# Side-chain replacements in a minibinder against an HTH araC/xylS-type domain-containing protein

The target was an HTH araC/xylS-type domain-containing protein from Gammaproteobacteria.

Target sequence: MGKNFQHGFLDYPVYAFSENYPHGHVEDWHHHDRIQMIHTLSGVIRIQTDEGIWITPPGRGVWIPANKPHALLSSGGVKARGVFISPCARENLVNECRVIAIPALLRELMSSAMEIQTAIQPNSRNQRLLEMILDEIELLPTLAFNLPEPQSQKLKLLCQEVKANLSINWNLEDTADYLHMSSKTLARHFQKETGLHFSHWVRQAKLMQAMIDLAMNKPILNVALELGYDSPSAFSAMFKRETGMTPSGYACQFPTTQ

Starting binder sequence: REEARDAAAAVLANLRALEELYEAARRDADDGDRDELGLRIYVLRQRFRRVERHFDFVERSDDDDARRYFRDPVQDFIKAARRFLRFARELRQ

All structures and binding outcomes described here were predicted by computer, and none was measured.

## Round 1: D65R

D65R, in helix 3 of the binder, was predicted to be damaging relative to the starting design. Neither side chain made a lasting contact with the target, so the local contacts did not explain the result. In helix 2, binder R47 lost its hydrogen bond to target S167 and its packing against target I168. The starting design remained the template, the best design so far and the basis for the next replacement.

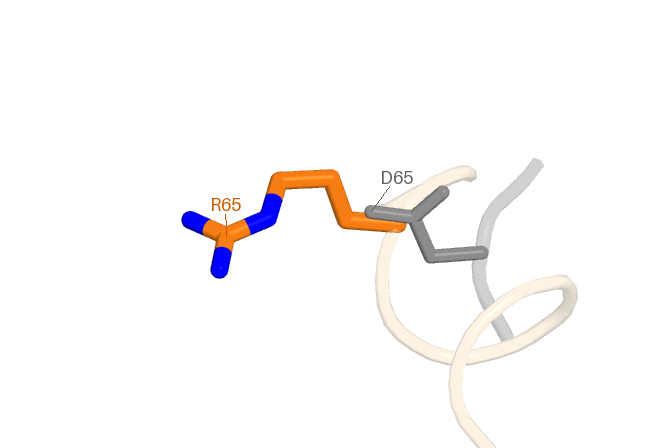
D65R, with the old binder superposed on the new pose, the old side chain gray and the new one orange; no target residue (blue in the close-ups) is near enough to appear. In every panel, a dashed line is a polar contact in that particular model; the text counts only contacts that most of the models share.

## Round 2: L39W

L39W, in helix 2, was predicted to bind much more weakly and was discarded. The leucine had rested against target L157, L158, E161 and L179, a largely nonpolar patch suited to an aliphatic side chain. The variant could not be placed reliably on the target, probably because the rigid indole ring was too large for this space.

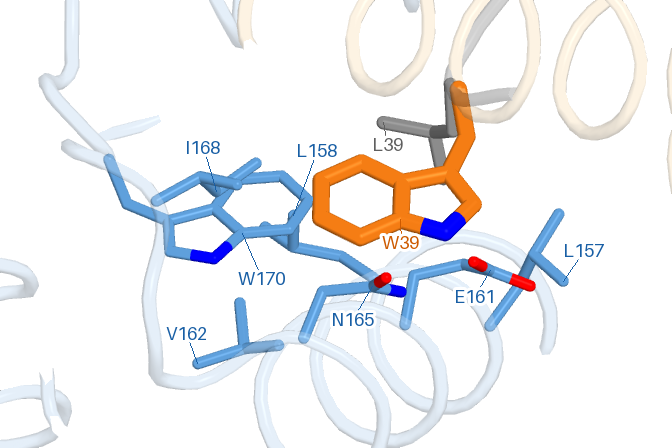
L39W superposed on the earlier design's pose, with target L157, L158, E161, V162, N165, I168 and W170.

## Round 3: R40H

The helix 2 replacement R40H was predicted to be damaging, leaving the template unchanged. Arginine had formed a salt bridge with target E161, which the shorter, mostly uncharged histidine only grazed. Packing was also lost between binder D35 and target K154, and between binder I41 and target Y178. The cost may therefore have come from a looser fit along the helix as well as from the missing charge pair.

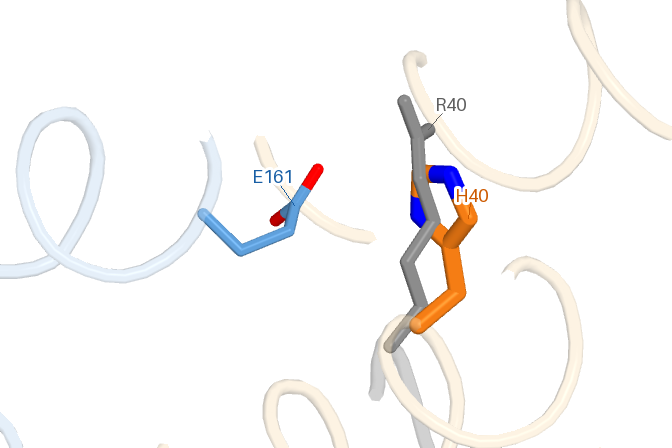
R40H beside target E161.

## Round 4: Q46G

With Q46G, also in helix 2, the binder was predicted to bind more tightly. Glutamine had lain against I168 in a target loop, whereas glycine made only marginal contact. Binder Y42 gained a hydrogen bond to the backbone of target N171, and binder R50 settled against target S167. Meanwhile, binder R40 lost its salt bridge to target E161, and binder R47 lost its contacts with target S167 and I168.

Glycine usually destabilizes a helix, but removing the side chain may have let this one sit better against the loop. The R40 salt bridge was evidently dispensable in this arrangement. Q46G became the template.

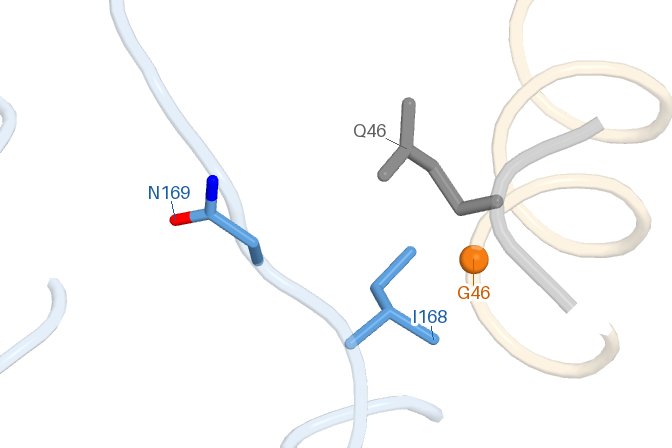
Q46G with target I168 and N169.

## Round 5: H54L/Y69A

H54L/Y69A was predicted to be tolerated, with binding essentially unchanged. In helix 2, H54 had brushed target L225, and in helix 3, Y69 had packed against target L221, N222 and L225. Neither new side chain kept a stable contact.

Binder R50 gave up its packing on target S167 and formed hydrogen bonds to the backbone of target L225 and G228. Binder R47 regained its bond to S167, while binder R83 lost a salt bridge to target E161. These gains and losses may have roughly cancelled. The pair was not retained.

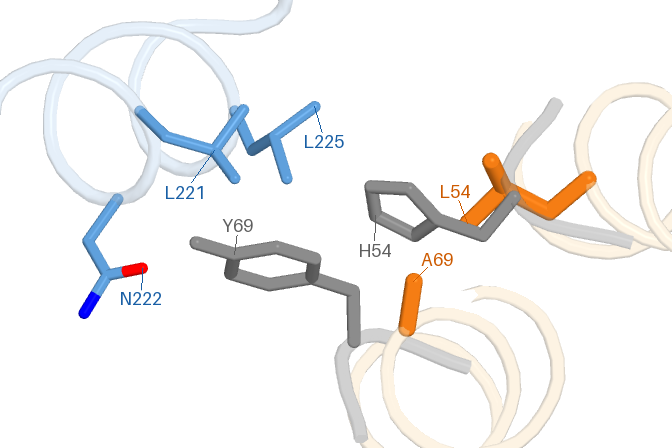
H54L/Y69A with target L221, N222 and L225.

## Round 6: G38Y

G38Y, in helix 2, was predicted to be severely damaging and was dropped. The glycine had been in faint contact with target Y178, and the variant gave no dependable binding pose. A glycine facing the target can allow a helix to approach closely, and there was probably no room here for an aromatic ring.

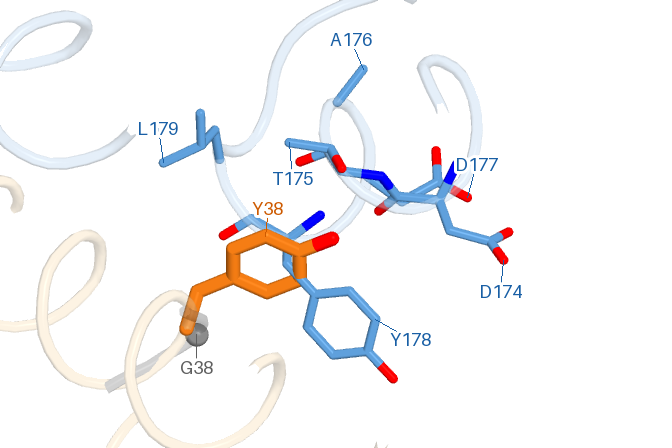
G38Y superposed on the earlier design's pose, with target D174, T175, A176, D177, Y178 and L179.

## Round 7: L39W

Tested on the Q46G template, L39W was again predicted to bind far more weakly. The leucine had still occupied the patch formed by target L157, L158, E161 and L179, and tryptophan again left the pose uncertain. The same result in both backgrounds supported a size limit at this position. L39 was kept.

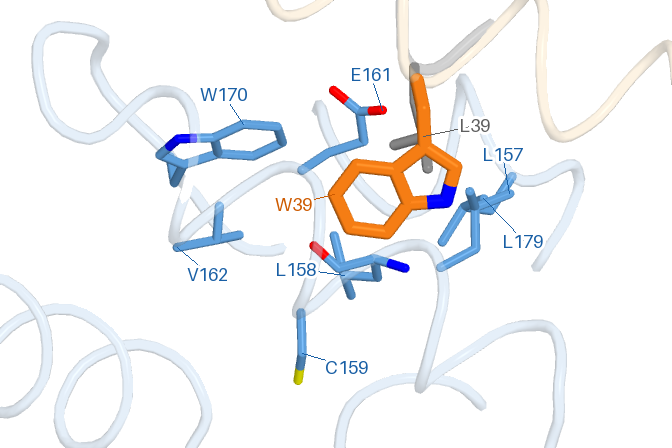
L39W superposed on the earlier design's pose, with target L157, L158, C159, E161, V162, W170 and L179.

## Round 8: F57L

F57L, in helix 2, was predicted to be advantageous. Phenylalanine had made no persistent target contact, and leucine came only just within reach of target D230. So slight a contact did not account for the gain, although a smaller side chain that favors helices might have improved the binder's own packing. The template now carried Q46G/F57L.

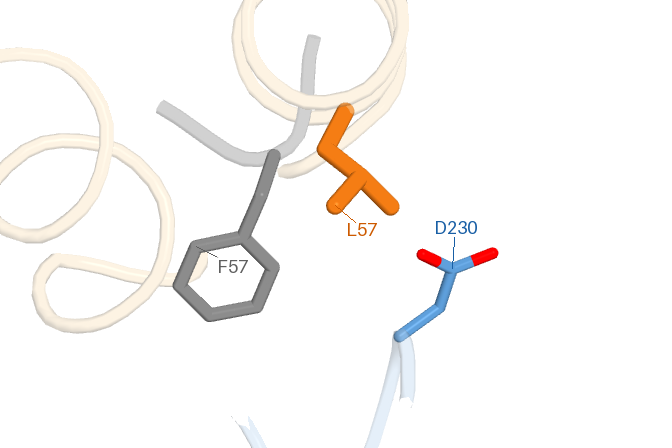
F57L near target D230.

## Round 9: Y22S

Y22S, in helix 1, was predicted to weaken binding sharply and was not adopted. Tyrosine had lightly touched target Y178 and H180, which serine did not reach. Binder R47 recovered its hydrogen bond to target S167. The loss was larger than the tyrosine's faint contacts would suggest, so its ring may also have supported the binder's fold next to the interface.

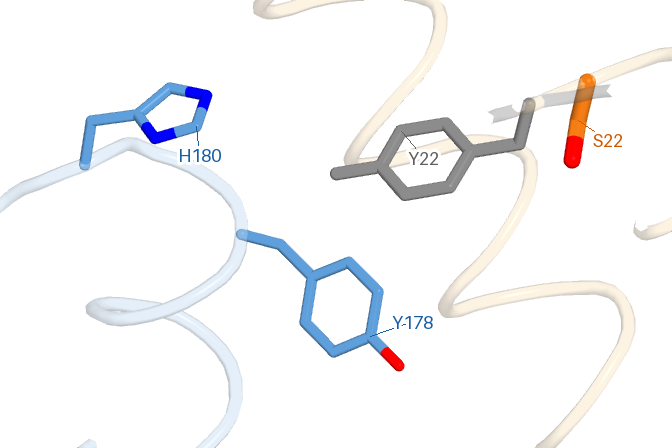
Y22S with target Y178 and H180.

## Round 10: R45V/H54L

The helix 2 pair R45V/H54L was predicted to bind more weakly than the template. R45 had made a hydrogen bond to target Y178, whereas valine, which has no polar side-chain group, scarcely reached it. Position 54 had no lasting contact with either side chain. Binder Y42 left target I168 to pack against and hydrogen-bond with target T175, and binder R47 gained packing on target N165.

The lost bond and the shifted tyrosine were plausible causes, but neither replacement was tested alone. Both were discarded.

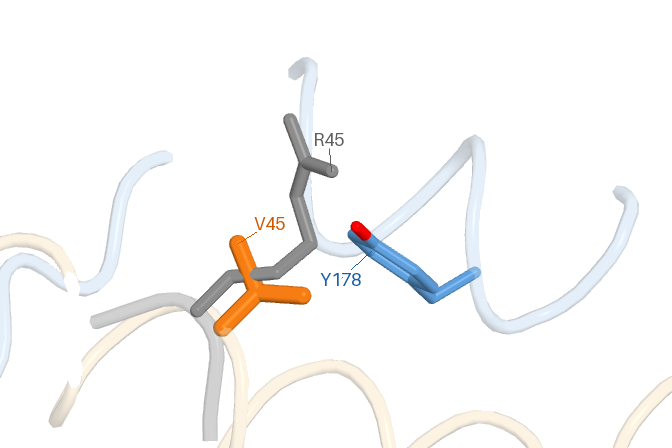
R45V beside target Y178.

## Round 11: L39I

L39I was predicted to be tolerated, giving about the same binding as the template. Of the leucine's contacts with target L157, L158, E161 and L179, isoleucine kept only that with E161. Binder D35 gained a hydrogen bond to target H180, and binder R47 re-engaged target S167 and I168, which may have compensated. Together with L39W, this suggested that the site accepted a change of shape more readily than a large increase in size. Leucine stayed in the template.

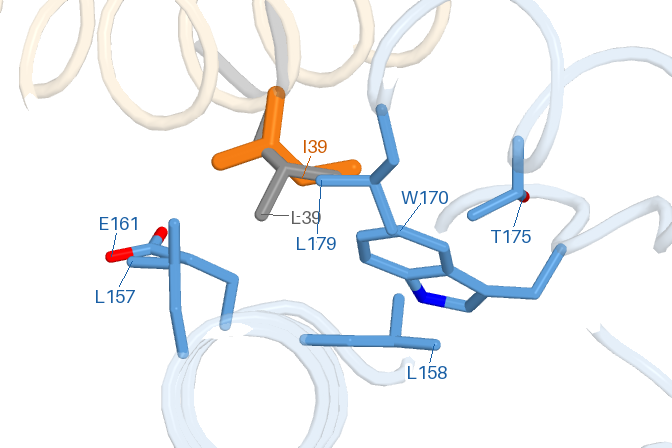
L39I with target L157, L158, E161, W170, T175 and L179.

## Round 12: R45M/G46S

R45M/G46S, at adjacent helix 2 positions, was predicted to be strongly damaging. Methionine lost the arginine's hydrogen bond to target Y178 and only skimmed that residue. Serine packed against target I168, which glycine had hardly touched. Binder Y42 again moved from I168 to target T175, binder R34 lost contact with target H180, and binder R47 regained target S167 and I168.

Both pairs that removed R45 thus displaced Y42 and lowered predicted binding. Restoring a side chain at position 46 may have added crowding, but the effects could not be separated. The template was unchanged.

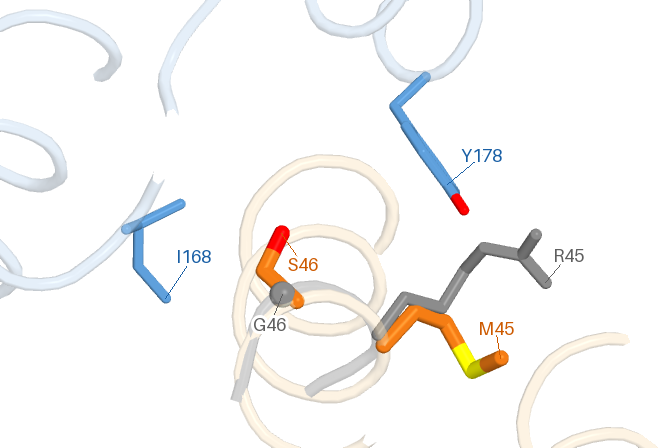
R45M/G46S with target I168 and Y178.

## Round 13: R47H/D65R

R47H/D65R was predicted to be advantageous. In helix 2, the arginine's hydrogen bond to target N165 gave way to histidine packing against target I168, a nonpolar surface suited to the face of a ring. In helix 3, D65 had grazed target L221, and the longer arginine made light contact with target N217, P219 and N222.

D65R alone had been damaging in round 1, but in a different background, so the gain could not be assigned to R47H alone. Both replacements joined the template.

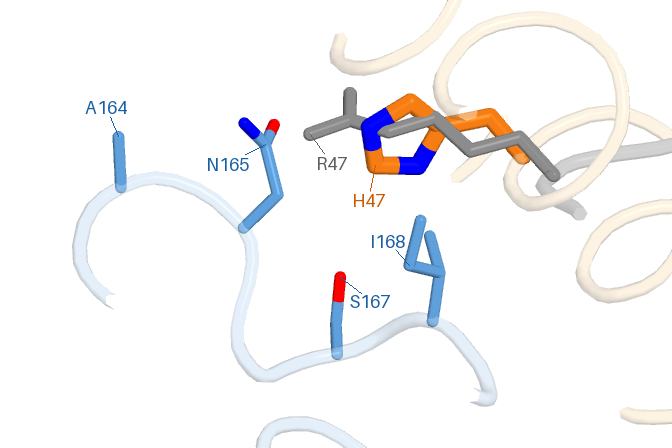
R47H with target A164, N165, S167 and I168.

## Round 14: D35A/E36T

D35A/E36T, in helix 2, was predicted to be tolerated, with no clear change in binding. Alanine still packed against target K154 but lost the aspartate's salt bridge to it and the contact with target L179. Threonine made less contact with target L157 than glutamate had, while removing a negative charge near target E161.

New salt bridges joined binder D31 to target K154 and binder R40 to target E161. Neighboring residues thus appeared able to take over the charge pairing. The pair was not carried forward.

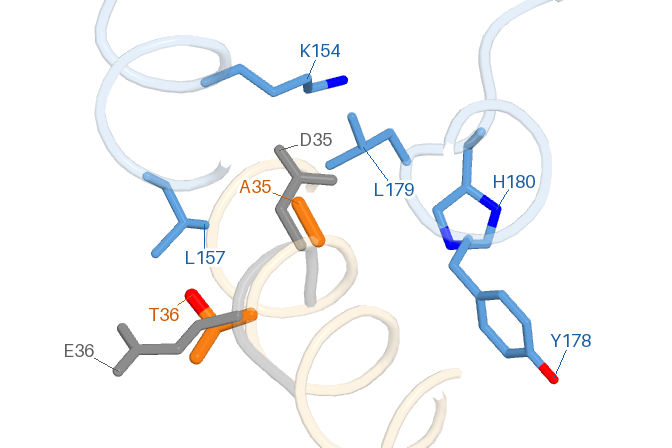
D35A/E36T with target K154, L157, Y178, L179 and H180.

## Round 15: D6E/E19R

The helix 1 pair D6E/E19R was predicted to bind more weakly and was set aside. Neither position held a stable target contact before or after replacement. Binder H47 gained a hydrogen bond to target N165, and the contacts offered no explanation for the decline.

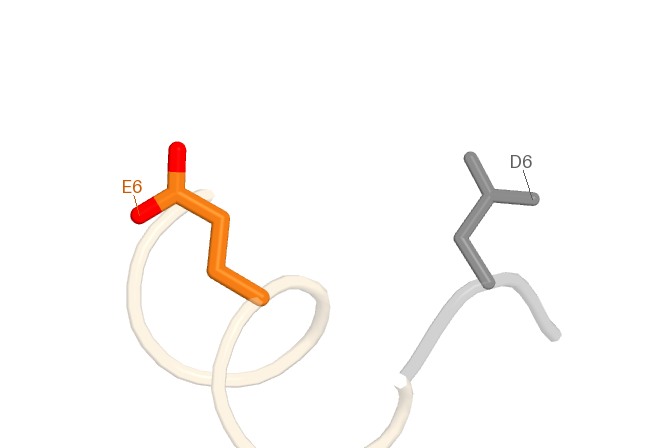
D6E, with the old binder superposed on the new pose and no target residue close enough to appear.

## Final design and target preferences

The best design, from round 13, carried Q46G/R47H/F57L/D65R. It was predicted to bind much more tightly than the starting design, and its interface was modelled with confidence.

Final binder sequence: REEARDAAAAVLANLRALEELYEAARRDADDGDRDELGLRIYVLRGHFRRVERHFDLVERSDDDRARRYFRDPVQDFIKAARRFLRFARELRQ

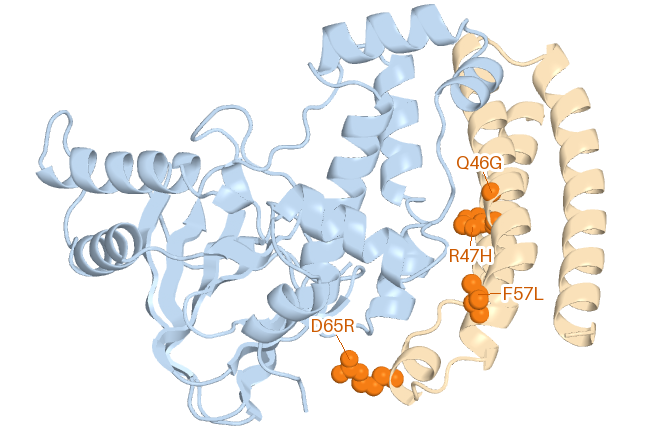
The final complex, with the target pale blue, the binder pale orange and the side chains that differ from the start as orange spheres.

Binder helix 2 carried most of the interface. The predictions favored a medium-sized aliphatic residue at position 39, against the target's L157/L158/L179 patch, and glycine over tyrosine at 38. Binder Y42 packed against target I168, W170, D174 and Y178 and hydrogen-bonded to the backbone of N169 and N171, flanked by the nonpolar binder residues I41 and V43. These three were never replaced, so their importance was inferred from contacts alone.

Further along the helix, the predictions favored glycine at 46 and leucine at 57, along with histidine at 47 when paired with arginine at 65. Binder R50 hydrogen-bonded to target S167, and binder H54 engaged target L225 and D230. Salt bridges linked binder D35 to target K154 and binder R83 to target E161, although each was lost in a variant with little predicted change.

The predictions also favored keeping Y22, R40 and probably R45, even though none was a firm contact in the final model. Above all, they argued against bulky aromatic side chains at 38 and 39, serine at 22, and the R45M/G46S combination.